# Minibinder variants against a class II aldolase/adducin domain protein

The target was the class II aldolase/adducin N-terminal domain-containing protein from Bacteria division TA06.

Target sequence: MTSEFPAHAAIHAVLKRAKPSLRAVLHTHPTHLIALTHLPAYADKPDVVLDRLLRLHPETRFHLPAGVGSIPYRIPGSLELGEATAQALEEFDIVLWKKHGVVAVAESLSRAFDRVEVLAKAAEIYLAVLAAGQDPTLIEGDQMALTREAYRRRARGEVTERTDSNR

Starting binder: RNFDVKISAEGDDDKYLLVEVGDIFAVLFFDDDDDSKSLDDIDEDIIEEFEDFLKKVFKKNGLKFKRFEIKPDDDNYSFLTIDDD

Modelled complex:
């Protein structure tokens, strides 16, 4: 009997081998992420578009330090989709299914939910800027590195400092 | 809005809980250390994890989360009762 989400079996196999601390899988259909995958720029260079998403908002890369995987359209429920998803999850913790939805993995369902939500917010921002006829400006690489370090300190329970001195 | 919740435990090769809430599919995989584990013996930590997740889903949809429970079933299935008023 086939489950409603048959990709979970292939995902479980890769997580047991490569990411054993990640036991939660979330598959959802967030409108703005699906819409993003319809952009001609996404069809042309999905890696470039996904990198831009990680630089639109400070929280996004913190929740998704490995980045975002992209899978071309595959028939829903097919073995091909499950195998491609599992392969991508070796490198990524979240994967877009072009024109379909998203799969996220994490230590908990709550963390997987947060990963989807932060990426979906980034997609909403991106689409809103495009709808205004503009191209978004991005957090620059050195600012992104400082932002990620600040979030790591907060996650470890360190007291928030006003600014780091130049060292 | 009512959510349909489906739980499946113990696949042919792997132990897992799968919950479907609307068009959301949420899966938790178990360690293989406890081959005798059934839906009746689901760990409190697993129940809490689904509860934390469902609270977030309900909050996002503007719904108040009231309670979450898993009920034993004589066919090795458990059903979630979710109150979404």

Nothing was measured experimentally; all structures and binding effects were computational predictions.

## Strand 3 and its neighbours

Here p.Lys6His, p.Phe25Arg and p.Ala26Leu together sharply lowered predicted binding against the reference, the best design so far and at this point the starting binder. In binder strand 3, Phe25 had rested against target Glu4, Phe5 and His27, and Ala26 against target Leu109. Lys6, in strand 1, had no lasting contact. The variant could not be placed reliably, so no single replacement could be blamed.

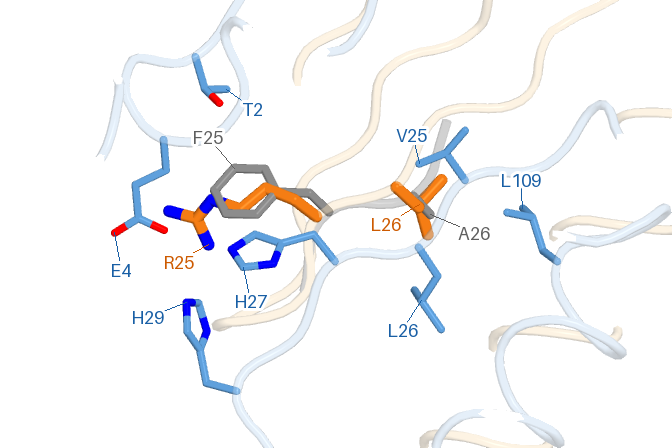
Replacements p.Phe25Arg and p.Ala26Leu near target Glu4, His27 and Leu109, with old side chains gray, new ones orange and target residues blue. The close-ups each come from a single predicted structure, whose polar contacts are dashed; the text follows the consensus of the predictions, so the two can differ.

The predicted affinity of the p.Ile24Arg, p.Phe29Asp and p.Ile46Thr variant came out far behind the reference. In strand 3, Phe29 had lain against target His8, His12, Leu15, Arg23 and Val25. Aspartate kept the backbone hydrogen bond to target Arg23 and made polar links to His12 and Lys16, but gave up the nonpolar cover, a plausible cost. Binder Arg24 still touched target Thr28, and position 46 in helix 1 remained marginal.

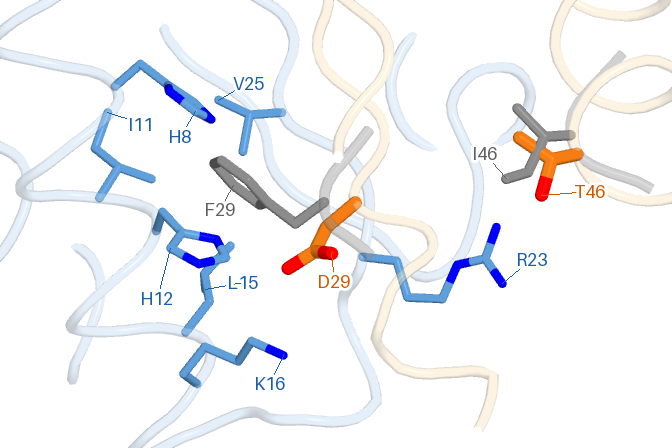
Replacements p.Phe29Asp and p.Ile46Thr, with target His12, Leu15, Lys16 and Arg23.

The combination of p.Tyr16Ser, p.Phe29Tyr and p.Glu49Met was predicted to be about equivalent to the reference. Binder Tyr29 kept much of the ring's packing and hydrogen-bonded to target His8. Ser16, in strand 2, lost contact with that histidine, while Met49, in helix 1, lost the salt bridge to target Arg23 and the contacts with Ser108 and Leu109. Gains and losses may have cancelled.

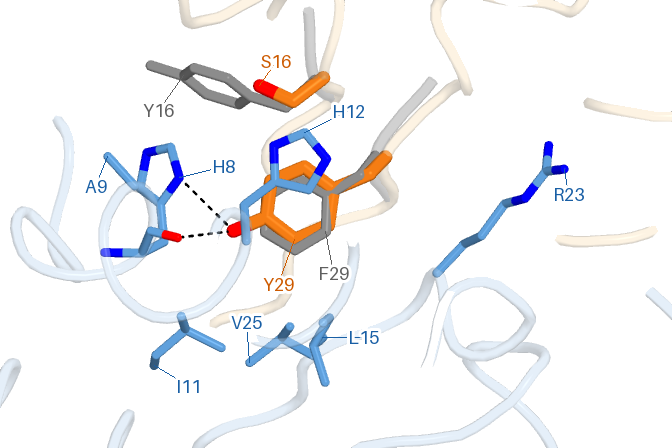
Replacements p.Phe29Tyr and p.Tyr16Ser, with target His8, His12 and Val25.

Once p.Ala26Asp was made, the modelled interaction was severely undermined. Alanine had faced target Leu109. The binder shifted, and Asp26 instead met target Phe5 and His27, taking up the backbone bond to His27. A carboxylate was probably too costly to bury against leucine.

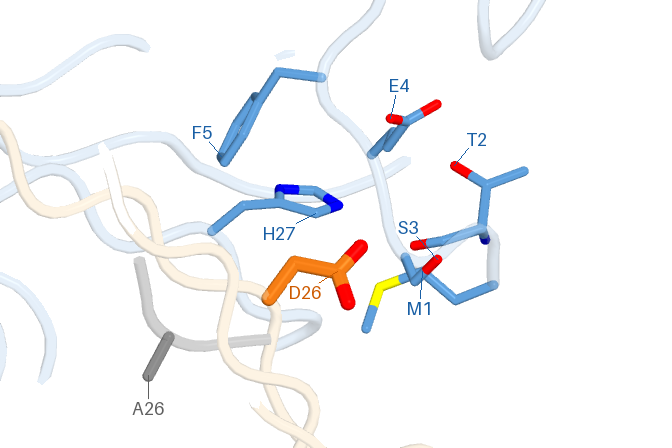
Replacement p.Ala26Asp near target Phe5 and His27, with the old binder superimposed on the new pose.

Here p.Phe29Leu kept predicted binding roughly steady. Leucine retained target His12 and Arg23, including the backbone bond, but no longer reached His8, Leu15 or Val25. A smaller hydrophobic side chain apparently sufficed.

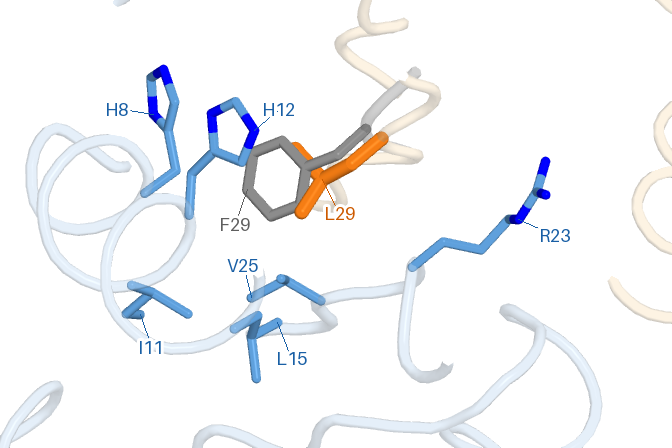
Replacement p.Phe29Leu, with target His8, His12, Leu15, Arg23 and Val25.

## Helix 1 and the adjoining strand

The computed affinity of the p.Leu28Glu, p.Phe53Lys and p.Val57Asp variant fell far behind the reference. Leu28, in strand 3, had contacted target Arg23, Ala24 and Leu109. In helix 1, Phe53 had covered target Leu26, Leu109 and Phe113, and Val57 had touched Phe113. The charged replacements only grazed the target, suggesting that this largely nonpolar patch needed hydrophobic partners.

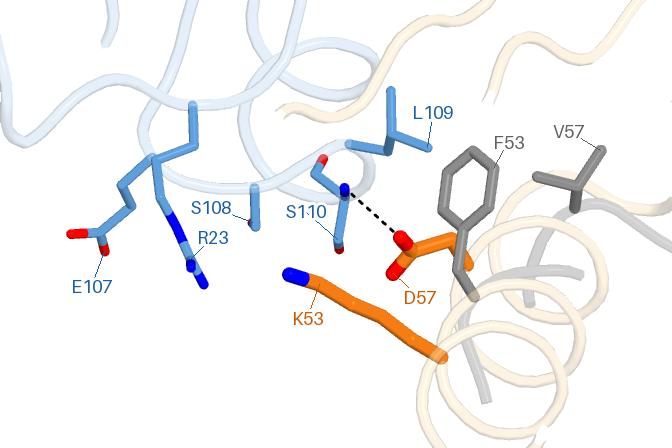
Replacements p.Phe53Lys and p.Val57Asp near target Ser108, Leu109 and Ser110, with the old binder superimposed on the new pose.

Compared with the reference, p.Phe25Trp with p.Phe29Gln and p.Ile46Asn was predicted to be weaker. Binder Trp25 preserved the phenylalanine's contacts. Gln29 hydrogen-bonded to target His12 but lost His8, Leu15 and Val25, and Asn46 lost a faint contact with target Arg23. Leucine at 29 had shed the same partners harmlessly, so lost contacts alone did not explain the decline.

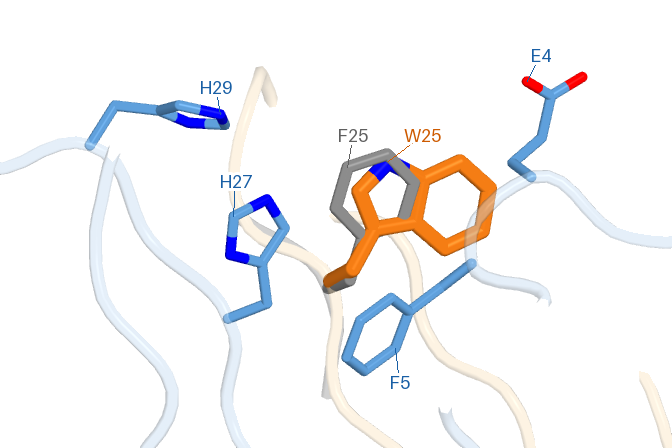
Replacement p.Phe25Trp, with target Glu4, Phe5 and His27.

With p.Phe25Trp made alone, the modelled interaction was essentially preserved. The larger ring again lay against target Glu4, Phe5 and His27, and the backbone bond to His27 held. This pointed to the added polarity at binder position 29 or 46 as the likelier cause of the previous loss.

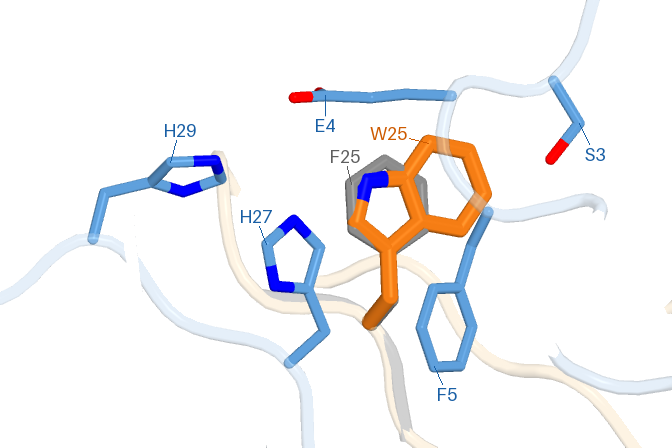
Replacement p.Phe25Trp alone, with target Ser3, Glu4, Phe5 and His27.

Here p.Phe25Gln, p.Ala26Leu and p.Phe29Trp lowered predicted binding. Binder Gln25 traded contact with target Glu4 for a hydrogen bond to the Ser3 backbone. Binder Leu26 reached target Leu26 as well as Leu109, and Trp29 added target Ile11 and a hydrogen bond to His12. These extra contacts did not explain the result; crowding or the missing ring at 25 may have outweighed them.

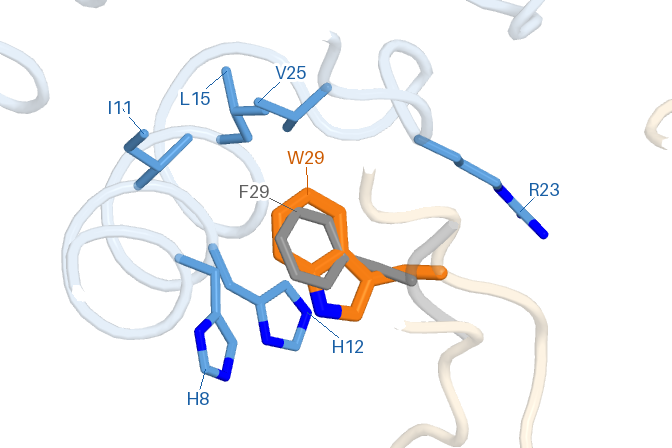
Replacement p.Phe29Trp, with target His8, Ile11, His12 and Leu15.

The predicted affinity of the p.Phe53Arg variant came out far below that of the reference. Arginine stayed against target Phe113 and formed salt bridges with Asp114 and Glu117, but left Leu26 and Leu109 as the binder shifted. The new charge pairs apparently could not make up for the lost hydrophobic packing.

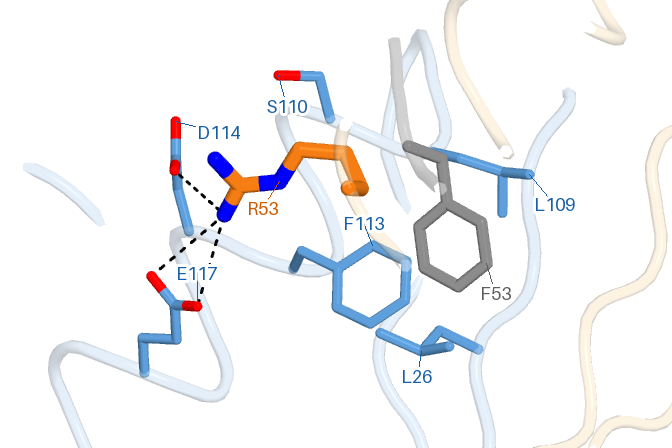
Replacement p.Phe53Arg, with target Leu26, Leu109, Phe113, Asp114 and Glu117.

Against the reference, p.Val57Glu was computed to be much weaker. Valine had sat against target Phe113, which glutamate hardly reached, and neighbouring binder Lys56 lost its packing against target Ser110. As with aspartate earlier, an acid seemed ill suited to this aromatic surface, with target Asp114 and Glu117 nearby.

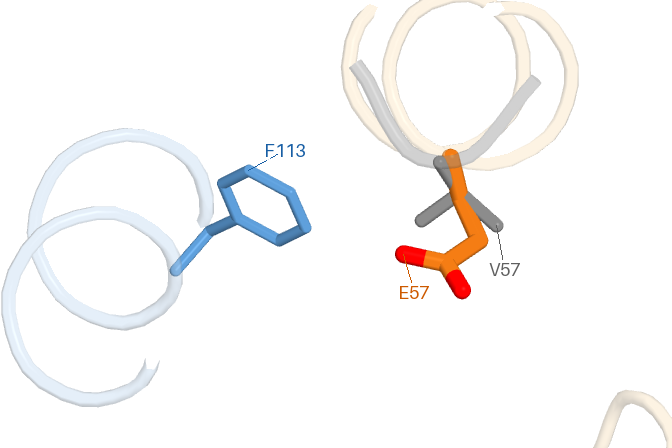
Replacement p.Val57Glu beside target Phe113.

## Strand 1 and the region around target Arg23

Once p.Lys6Arg was made, the predicted interaction stayed much as in the reference. Lysine had made no stable contact, and arginine only brushed target Met1 and Thr2, as might be expected of a conservative change at the periphery.

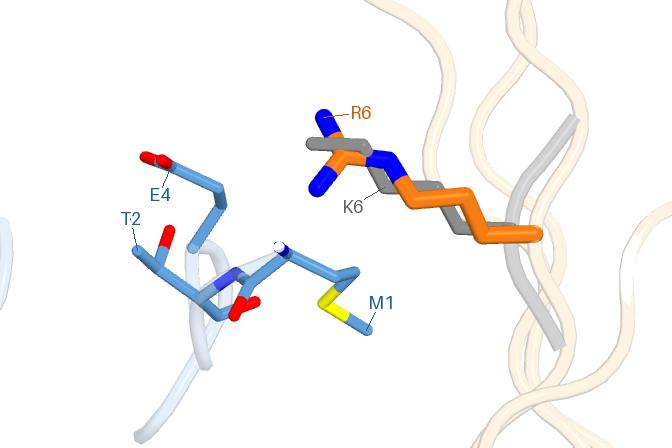
Replacement p.Lys6Arg near target Met1 and Thr2.

Here p.Leu28Phe raised predicted binding, and the variant became the reference. The ring kept contact with target Arg23 and Ala24 but not Leu109. Elsewhere, binder Ile24 moved from target Thr28 to Leu26, and binder Asp23 hydrogen-bonded to Thr28. The ring's own contacts did not explain the gain, which may have come from better seating of strand 3.

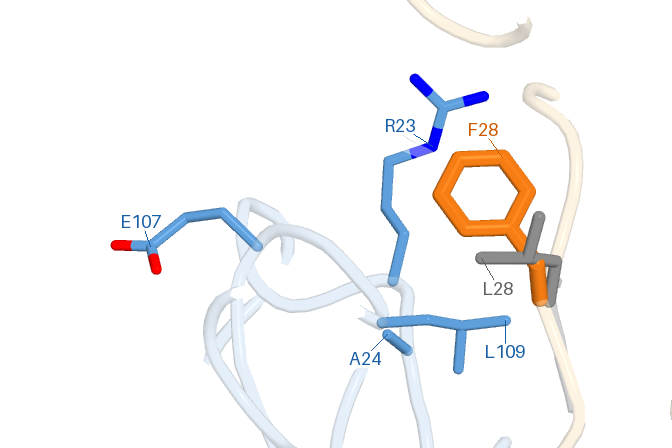
Replacement p.Leu28Phe, with target Arg23, Ala24 and Leu109.

The computed affinity of the p.Asp31Glu variant came out about even with the new reference, which carried Phe28. In the loop after strand 3, the longer acid kept the salt bridge to target Arg23 and also lay along it. Either length seemed adequate.

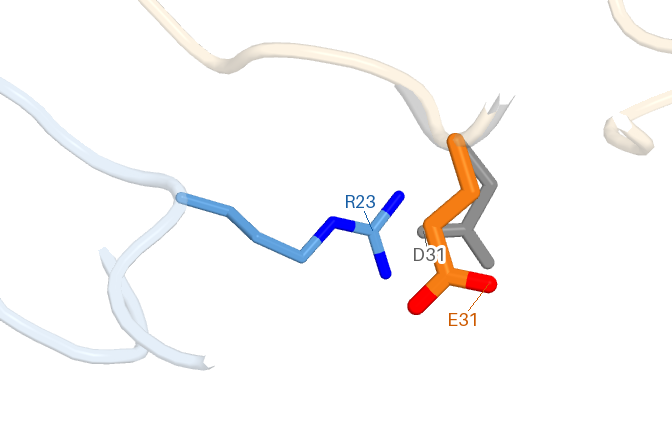
Replacement p.Asp31Glu beside target Arg23.

The set of p.Asp31Gly, p.Glu49Leu and p.Phe53Met was predicted to be roughly equivalent to the reference. Binder Gly31 lost the salt bridge to target Arg23, and Leu49 lost the hydrogen bond to target Ser108, suggesting that neither link was essential. Binder Met53 lost target Leu26 and Ser110 but still covered Leu109 and Phe113. Unlike lysine and arginine, it kept the position nonpolar, which probably explained the tolerance.

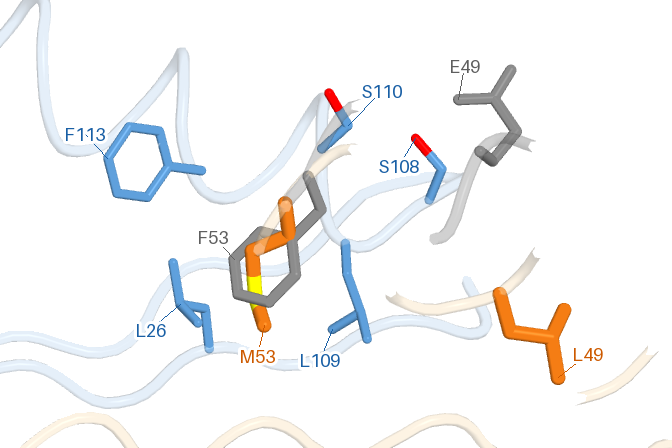
Replacements p.Phe53Met and p.Glu49Leu, with target Ser108, Leu109 and Phe113.

Once p.Glu10Lys, p.Phe29Tyr and p.Phe50Ala were made, the modelled interaction was strengthened, and all were carried into the reference alongside Phe28. Binder Tyr29 kept target His12, lost Val25 and gained a hydrogen bond to His8. Lys10, in strand 1, lost faint contacts with target Met1 and Thr2, while Ala50, in helix 1, lost target Leu109. The hydroxyl bond may have helped, but Tyr29 was never tested alone and had earlier been part of a neutral combination.

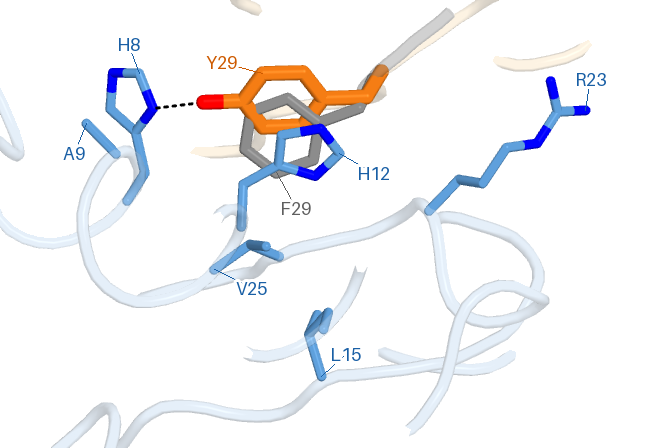
Replacement p.Phe29Tyr, with target His8, His12 and Val25.

## The middle of strand 3

Here p.Phe25His held predicted binding about level with the updated reference. Histidine gave up target Ser3 and Glu4, but lay against Phe5 and His27 and kept the backbone bond to His27. As with tryptophan, another flat ring seemed to serve.

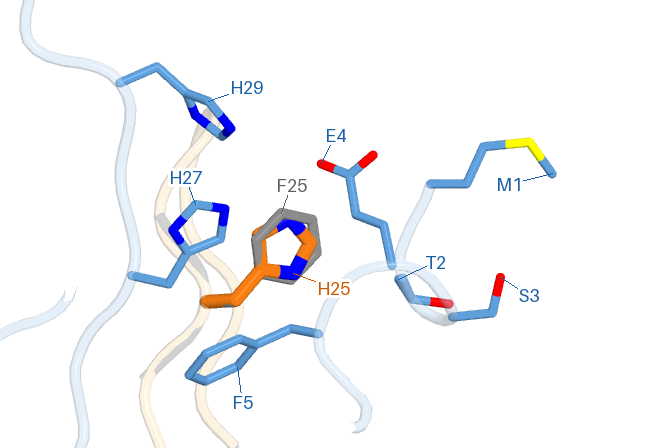
Replacement p.Phe25His, with target Ser3, Glu4, Phe5 and His27.

The predicted affinity of the p.Val27Ile, p.Lys66Thr and p.Ser78Ala variant came out about even with the reference. Binder Ile27, β-branched like valine, kept target His8 and the backbone bond to Val25, and also reached Phe5. Binder positions 66, in a loop, and 78, in strand 5, made no lasting target contact before or after.

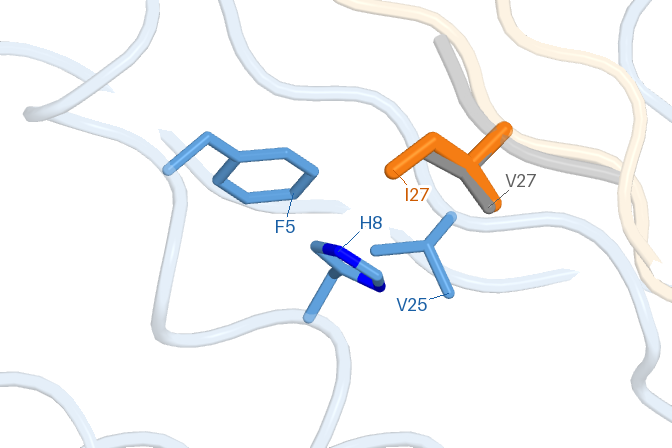
Replacement p.Val27Ile, with target Phe5, His8 and Val25.

## The whole interface

The best design carried p.Glu10Lys, p.Leu28Phe, p.Phe29Tyr and p.Phe50Ala. It was predicted to bind better than the starting binder, with a confidently modelled interface.

Final binder: RNFDVKISAKGDDDKYLLVEVGDIFAVFYFDDDDDSKSLDDIDEDIIEEAEDFLKKVFKKNGLKFKRFEIKPDDDNYSFLTIDDD

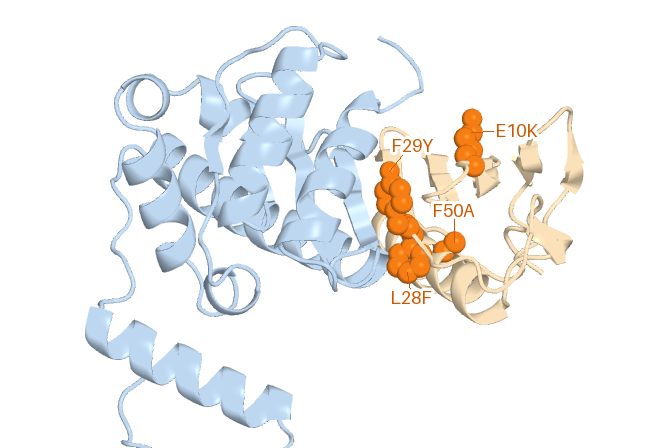
The final complex, with the target pale blue, the binder pale orange and side chains that differ from the start as orange spheres.

The predictions favored a binder strand paired with the target's, with backbone bonds from binder positions 25, 27 and 29 to target His27, Val25 and Arg23. Along it, they favored a ring at 25, alanine at 26, valine or isoleucine at 27, and phenylalanine over leucine at 28. Position 29 accepted phenylalanine, leucine or tyrosine, the last able to hydrogen-bond to target His8.

On binder helix 1, they favored phenylalanine or methionine at 53 and valine at 57, covering target Leu109 and Phe113. Binder Lys56 and Lys60 bordered this patch with salt bridges to target Asp114 and Glu117, though neither was varied.

The clearest things to avoid were an acid at binder position 26 or 57 and arginine at 53, each predicted to be very damaging alone. Variants with aspartate, glutamine or tryptophan at 29, arginine or glutamine at 25, leucine at 26 or glutamate at 28 also fared worse, but always alongside other replacements. Overall, the predictions favored a nonpolar centre with charges kept to the rim.